Target, a DUF559 domain-containing protein from Cytophagales (possibly one domain of it): MPHQEYAKRMELQSTEESMRLYFALKERGVPAKLEQFDGYKHIDISVPEAKVNIEVDGIHHNRDAKQALSDLKRTYYSFLRGYLTIRIPNSLVRNDKLLDETADYLVDMLNVNRSNNFSKRRN

Starting binder, a nanobody (VHH): QVQLVESGGGLVQAGGSLRLSCAASGSIGRIYLMGWYRQAPGKQRELVATIDDDGNTYYADSVKGRFTISRDNAKNTVYLQMNSLKPEDTAVYYCRHWIWRGGRYESYWGQGTQVTVSS

Co-folded model of the target and the binder:
Amino acid sequence: MPHQEYAKRMELQSTEESMRLYFALKERGVPAKLEQFDGYKHIDISVPEAKVNIEVDGIHHNRDAKQALSDLKRTYYSFLRGYLTIRIPNSLVRNDKLLDETADYLVDMLNVNRSNNFSKRRN
Amino acid sequence: QVQLVESGGGLVQAGGSLRLSCAASGSIGRIYLMGWYRQAPGKQRELVATIDDDGNTYYADSVKGRFTISRDNAKNTVYLQMNSLKPEDTAVYYCRHWIWRGGRYESYWGQGTQVTVSS
Repeated sequence: MPHQEYAKRMELQSTEESMRLYFALKERGVPAKLEQFDGYKHIDISVPEAKVNIEVDGIHHNRDAKQALSDLKRTYYSFLRGYLTIRIPNSLVRNDKLLDETADYLVDMLNVNRSNNFSKRRN
Repeated sequence: QVQLVESGGGLVQAGGSLRLSCAASGSIGRIYLMGWYRQAPGKQRELVATIDDDGNTYYADSVKGRFTISRDNAKNTVYLQMNSLKPEDTAVYYCRHWIWRGGRYESYWGQGTQVTVSS
């Protein structure tokens, strides 16, 4: 596969992975929003009512020290604003059963950060 | 099956406006998210804007303040109002609907509509 097409597929796959988690949370009644922080190509999920950001990471993103520092700075500034940042490896999102379990744990974590319960019964 | 039909593309001068529409037809379930992507020649396809069933919107930084997404649920139609257009907005624009059907999410794409912004 040409380098350019591989890079395009990896970015498209990353976007789709964030979408899968977003839908899993929406199905559970979480007031999740899609966000683009720092004006770059990464799509994140925020739950402002719980002051939580959720980021889905690809397996190759942490090989660049400059990007890793940029990720830490983003987390740091969100923390100063009262947000907890949760990073989810994309391997937990690609499998439907693992996605369901991941979303269930995230709902539990989100409920700890709020007085209101976001979860709905799954059928 | 679901079909997405796009309209509203064309040629416009920089600073001008266009309004894209995309209507879904067929055996439509519940539509949770509607959105627009674009792809310029030689570039990656990028997400431009989405609007969910709660009315929450997402915009790529490159279009914030200039583009507005909206939906008409009665018509299963998503719109993209594009103002203050720049030559950099030149691309094929694709709509996408995410639909809950048969116990799972499915998504469907339109065939694309060309937007060309001349200087």

All structures and binding outcomes here were computed, not measured. Numbering runs sequentially along each chain and follows no antibody scheme.

The site centred on a target helix bearing Met19, Tyr22 and Phe23, flanked by the charges of Glu16, Lys26 and Glu27. Beside it lay a strand, Lys33 to Glu35, and the loop residues Gln36 and Ile43. All three binder CDRs and parts of the framework made contact. Each round introduced replacements into the parent sequence, meaning the best binder up to that point.

Round 1 was Asp52→Glu/Tyr105→Gly. Asp52 in CDR2 had hydrogen-bonded to target Tyr22 and formed a salt bridge with Lys26, while Tyr105 in CDR3 had rested on target Phe23 and bonded to its backbone. The variant ranked worse and was dropped. It could not be placed reliably on the target. Glutamate kept the charge, so its extra length or the missing ring at 105 may have been responsible.

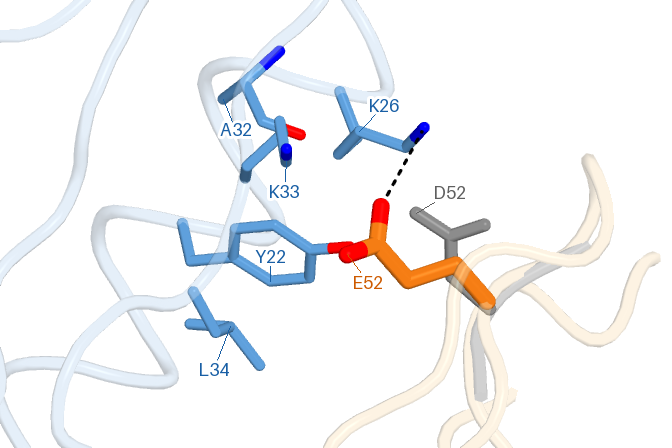
Asp52→Glu near target Tyr22 and Lys26, with the old side chain gray, the new one orange and target residues blue. These views use one predicted model apiece and draw its polar contacts as dashes; the discussion ignores those that don't recur across predictions.

Round 2 tried Tyr58→Lys/Trp98→Ile. Tyr58 in CDR2 had lain across target Leu34, Glu35, Gln36 and Ile43, hydrogen-bonding to Gln36, and Trp98 in CDR3 had covered target Met19 and Phe23. The modelled interaction got weaker. No dependable pose emerged, plausibly because two broad aromatic surfaces were lost at once.

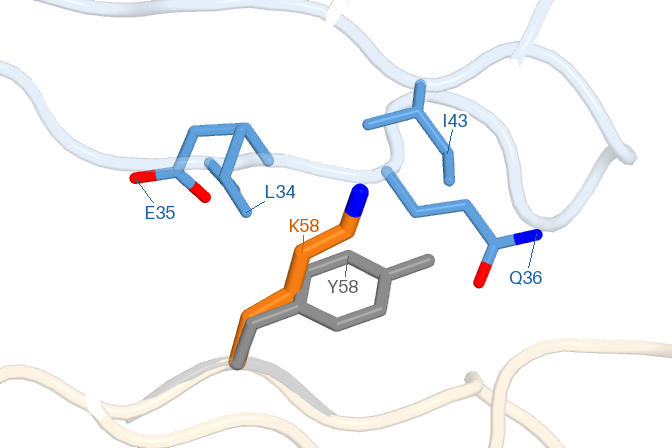
Tyr58→Lys laid onto the parent's pose, near target Leu34, Gln36 and Ile43.

In round 3, Asp52→Leu/Tyr58→Arg changed the CDR2 partner of target Tyr22 and Lys26, along with the ring over the target strand. The pair was predicted to diminish binding, and its position on the target was uncertain. One possible cause was that leucine could supply neither of aspartate's polar bonds.

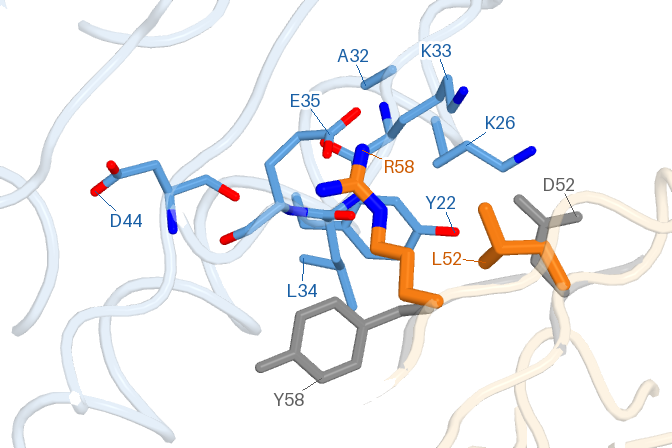
Asp52→Leu/Tyr58→Arg laid onto the parent's pose, with target Tyr22, Lys26, Leu34 and Glu35.

Round 4, Trp98→Tyr/Trp100→Asn, exchanged two CDR3 tryptophans, the first against target Met19 and Phe23, the second against Glu27. The modelled interface deteriorated, leaving no trustworthy view of the new contacts. The smaller side chains probably covered less of the helix.

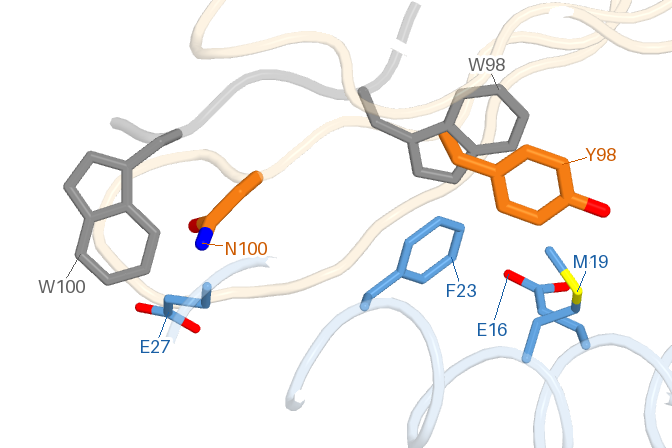
Trp98→Tyr/Trp100→Asn beside target Met19, Phe23 and Glu27.

Round 5 made Trp100→Arg/Tyr105→Phe, at residues that had leaned on target Glu27 and Phe23 respectively. It ranked worse, with no settled pose. Arginine could in principle have paired with Glu27, but losing the indole, or the tyrosine hydroxyl, may have cost more.

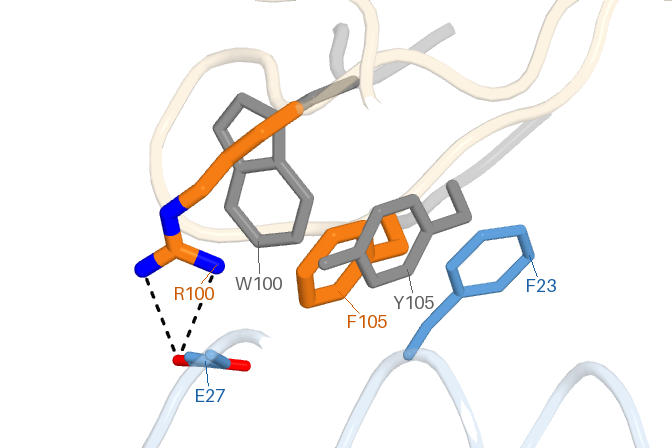
Trp100→Arg/Tyr105→Phe beside target Phe23 and Glu27.

Round 6 was Asp52→Met/Arg96→Ala. Asp52 had paired with target Lys26, and Arg96 in CDR3 with target Glu16. Predicted binding diminished, so the starting design remained the parent sequence. The variant had no clear placement, and removing two salt bridges together was a likely reason.

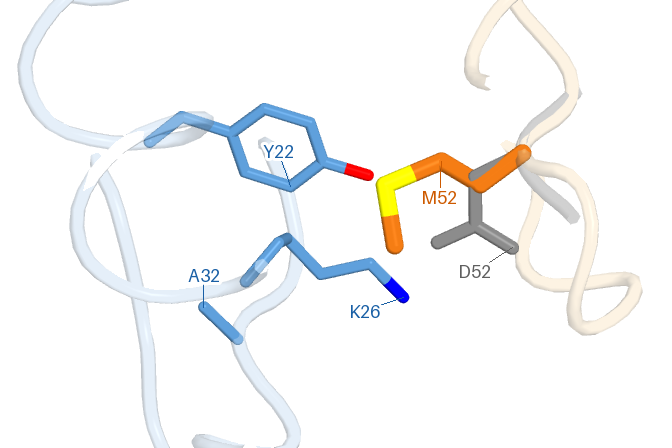
Asp52→Met laid onto the parent's pose, near target Tyr22 and Lys26.

Round 7 introduced Tyr32→Asp/Gly102→Glu. Tyr32 in CDR1 had only grazed target Phe23, and Gly102 in CDR3 had made no consistent contact. The modelled interaction got far stronger, and both replacements entered the parent sequence.

Asp32 hydrogen-bonded to target Tyr22, sat against Phe23 and formed a salt bridge with Lys26. The binder also shifted: its Tyr37 bonded to target Glu16, its Tyr59 backbone bonded to target Gln36, and its Gln44 moved from target Lys8 to Arg9. Binder Leu33 lost its packing against target Tyr22, and Asp52 its hydrogen bond there. A short acid seemed well suited to the neighbouring hydroxyl and amine on the helix. Glu102 found no steady partner, although its contribution was not tested separately.

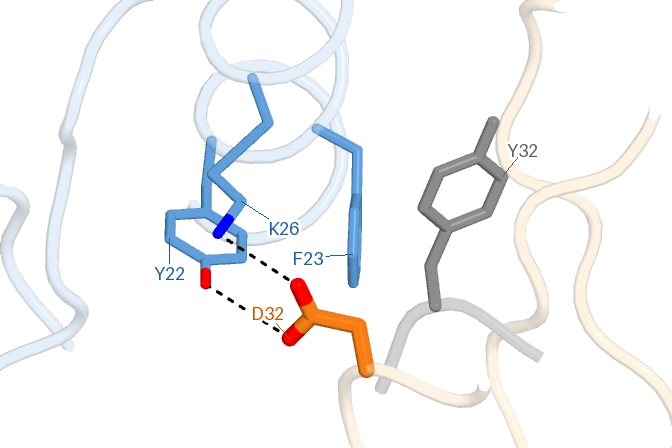
Tyr32→Asp with target Tyr22, Phe23 and Lys26.

Round 8 tested Asp32→Gly/Tyr105→Phe. Asp32 held the contacts just described, while Tyr105 now lay against target Phe23, Lys26 and Glu27, with a backbone hydrogen bond to Glu27. The variant ranked far worse and could not be positioned with confidence. Loss of the carboxylate was the more obvious explanation, though the missing hydroxyl may also have counted.

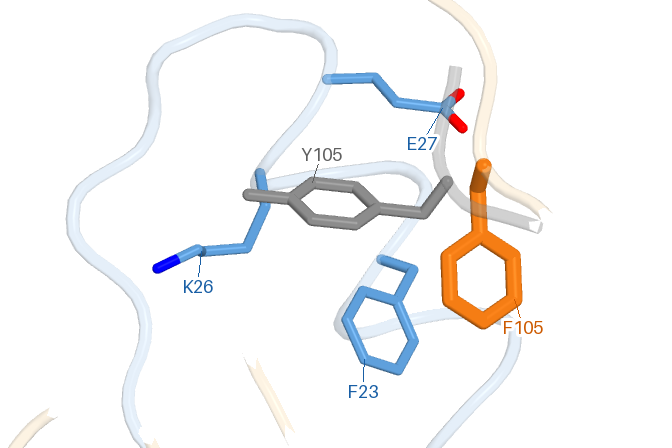
Tyr105→Phe laid onto the parent's pose, near target Phe23, Lys26 and Glu27.

Round 9 combined Met34→Ser/Arg104→Glu/Tyr105→Phe. Met34 in CDR1 had no regular target contact, Arg104 in CDR3 had brushed target Glu27, and Tyr105 had covered the adjoining helix surface. The set was predicted to diminish binding sharply, and no reliable pose was found. Serine may have loosened the support under CDR1, or glutamate may have repelled target Glu27. Tyr105→Phe had now featured in three poorer variants, but never alone.

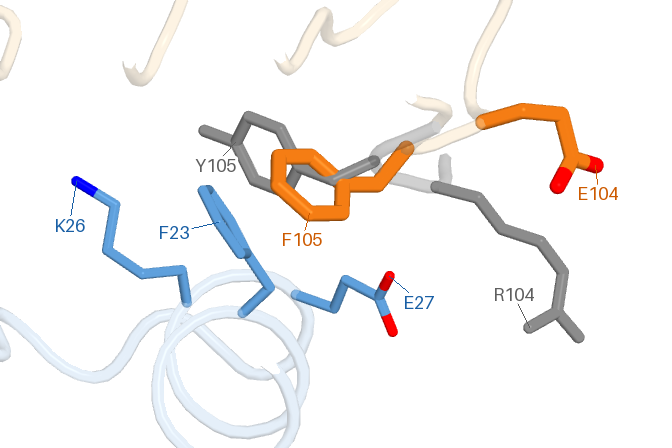
Arg104→Glu/Tyr105→Phe laid onto the parent's pose, with target Phe23, Lys26 and Glu27.

Round 10 was Tyr58→Trp/Gly103→Arg. Tyr58 had rested on target Gln36 and Ile43, and Gly103 in CDR3 had scarcely reached target Glu27. The ranking was essentially unchanged, and the parent sequence stayed. In a shifted pose, Trp58 met target Glu35, Gln36 and Phe37, and Arg103 formed a salt bridge with target Asp100. Binder Ile31 settled on target Phe23, Lys26 and Glu27, while Asp32 lost its hold on the helix. Gains and losses apparently cancelled.

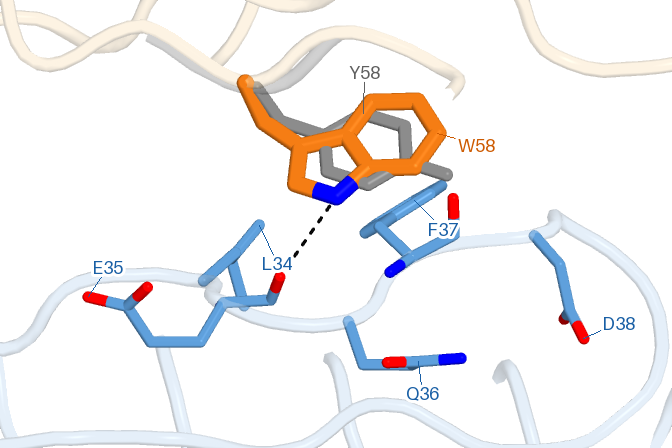
Tyr58→Trp near target Glu35, Gln36 and Phe37, with the parent laid onto the new pose.

Round 11 changed CDR2 with Asn56→Arg/Tyr58→Asn/Tyr59→Leu. Asn56 had lacked a steady partner, Tyr58 had touched target Gln36 and Ile43, and the Tyr59 backbone had bonded to Gln36. The combination was predicted to boost binding and became the parent sequence. Arg56 lay along target Lys33 and formed a salt bridge with Glu35. Asn58 touched target Gln36 and bonded to its backbone, while Leu59 only skimmed it. Arginine's reach to the strand's acid probably helped, but the three effects could not be separated.

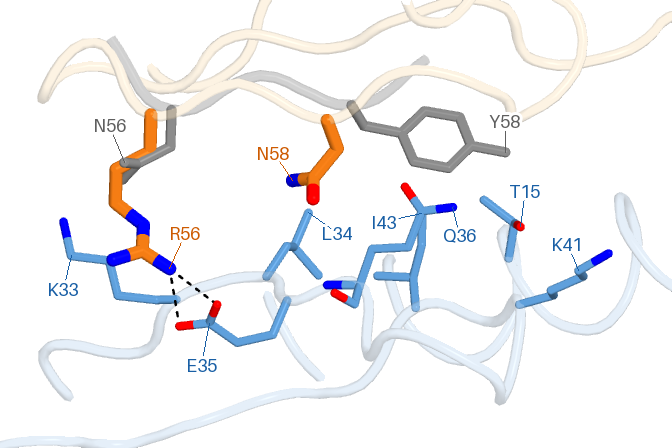
Asn56→Arg/Tyr58→Asn with target Lys33, Glu35, Gln36 and Ile43.

In round 12, Arg56→Pro/Asn58→Ser altered the residues engaging target Lys33, Glu35 and Gln36. The modelled interface deteriorated badly. Pro56 made no lasting contact, and Ser58 hardly reached target Leu34 through Gln36. The binder moved, costing Asp32 its contacts with target Tyr22 and Phe23, and Asp54 its salt bridge with target Lys33. Shorter side chains, perhaps with proline's backbone constraint, seemed to have released CDR2 from the strand.

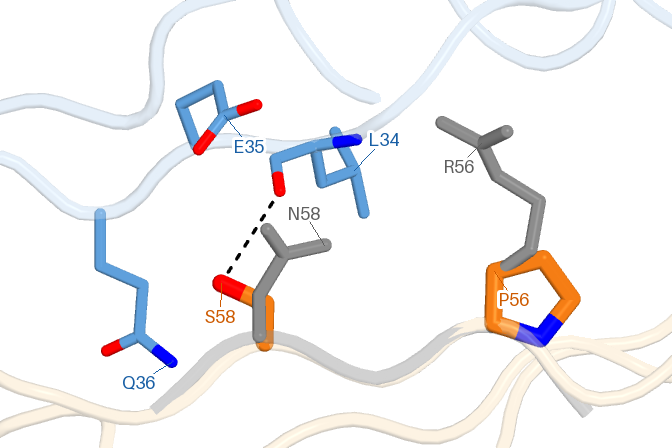
Arg56→Pro/Asn58→Ser near target Leu34, Glu35 and Gln36, with the parent laid onto the new pose.

Round 13 made Thr50→Ala/Asp53→Gln/Gly103→Trp, at two CDR2 positions and one in CDR3. The old residues had lightly touched target Met19, Lys26 and Glu27, respectively. The modelled interaction got much weaker, and the pose was unresolved. Such faint contacts did not explain the size of the drop, although lost charge near Lys26 or lost glycine flexibility could have contributed.

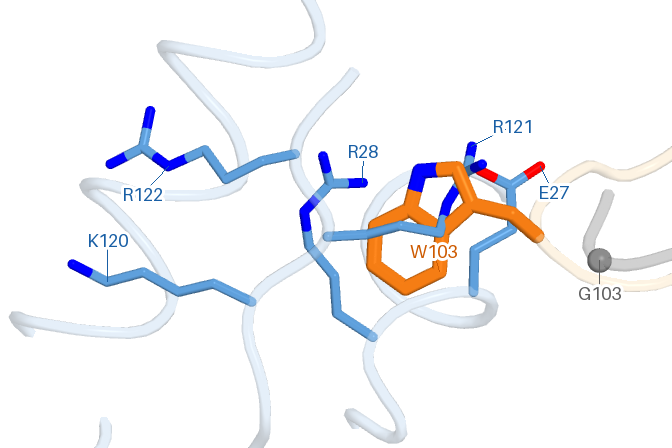
Gly103→Trp laid onto the parent's pose, near target Glu27, Arg28 and Arg122.

Round 14 tried Thr50→Tyr/Asn58→Tyr. Thr50 had just reached target Met19, and Asn58 had bonded to the backbone of target Gln36. The variant ranked better and was adopted as the parent sequence. Tyr50 packed against target Met19, Leu34 and Ile43, and the restored Tyr58 against Gln36 and Ile43. Binder Asp32 and Leu33 gained packing with target Tyr22, and Asp53 a salt bridge with target Lys26, while Tyr105 lost its packing against target Glu27. The two rings probably filled out the hydrophobic surface between helix and strand more completely than the small polar residues had.

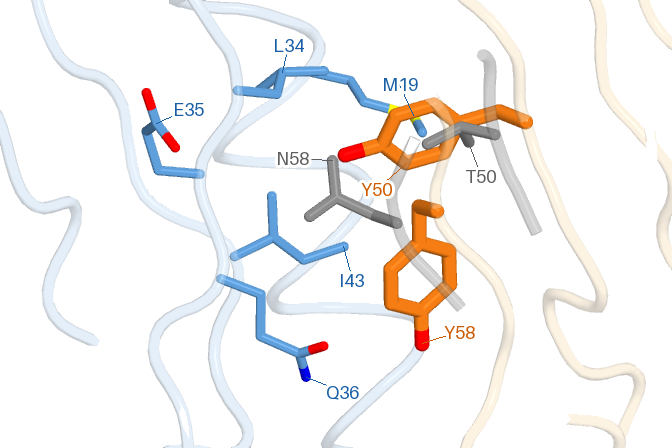
Thr50→Tyr/Asn58→Tyr with target Met19, Leu34, Gln36 and Ile43.

Round 15 was Leu33→Asn/Tyr58→Asp/Gly103→Phe. Leu33 in CDR1 had nestled against target Tyr22, Phe23 and Leu34, Tyr58 had covered target Gln36 and Ile43, and Gly103 had grazed target Glu27 and Arg122. Predicted binding fell steeply, and the replacements were discarded. No credible pose emerged, possibly because polar groups now faced hydrophobic patches or because phenylalanine strained CDR3.

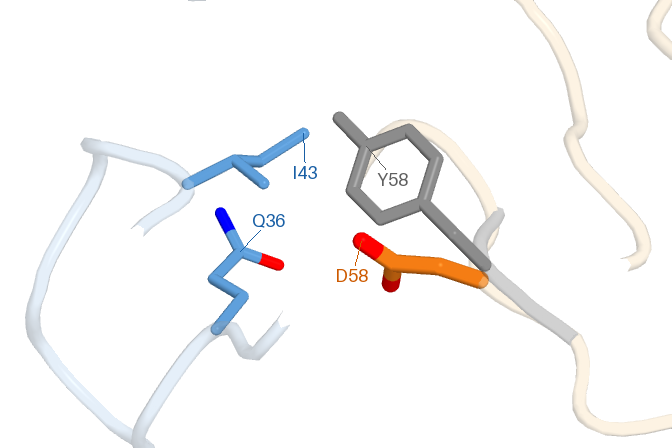
Tyr58→Asp laid onto the parent's pose, near target Gln36 and Ile43.

The best design came from round 14 and carried Tyr32→Asp/Thr50→Tyr/Asn56→Arg/Tyr59→Leu/Gly102→Glu. It ranked far better than the start, and its interface was predicted with confidence.

Final sequence: QVQLVESGGGLVQAGGSLRLSCAASGSIGRIDLMGWYRQAPGKQRELVAYIDDDGRTYLADSVKGRFTISRDNAKNTVYLQMNSLKPEDTAVYYCRHWIWREGRYESYWGQGTQVTVSS

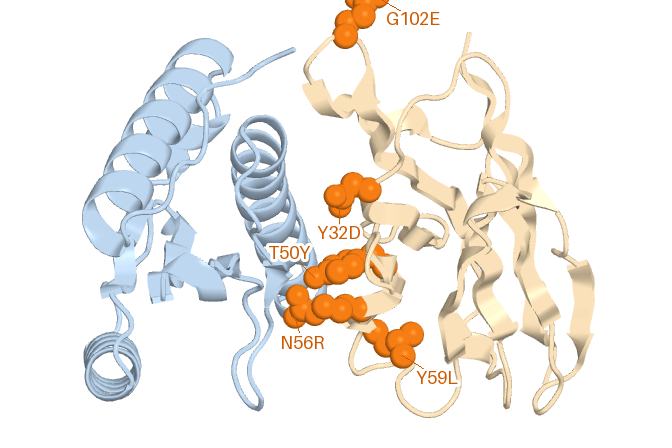
The whole final complex, with the target pale blue, the binder pale orange and side chains that differ from the start as orange spheres.

Overall, the predictions favored a hydrophobic centre ringed by matched charges. In the centre, binder Leu33, Tyr50, Trp98 and Tyr105 together covered target Met19, Tyr22, Phe23, Leu34 and Ile43, with Trp100 alongside on target Glu27. Position 58 suited an aromatic ring over target Gln36, although asparagine also appeared in an improved variant. Around the rim, the favored binder had short acids at 32 and 53 for target Lys26 and at 54 for Lys33, plus arginines at 56 and 96 for target Glu35 and Glu16. Framework Tyr37 and Asp61 added bonds to target Glu16 and Lys41.

The predictions went against variants that shrank the CDR3 aromatics, removed salt-bridging residues, replaced Asp52 or Tyr105, made position 33 polar or put a charge at 58. Because every round combined replacements, these cautions applied to the combinations more firmly than to any single residue.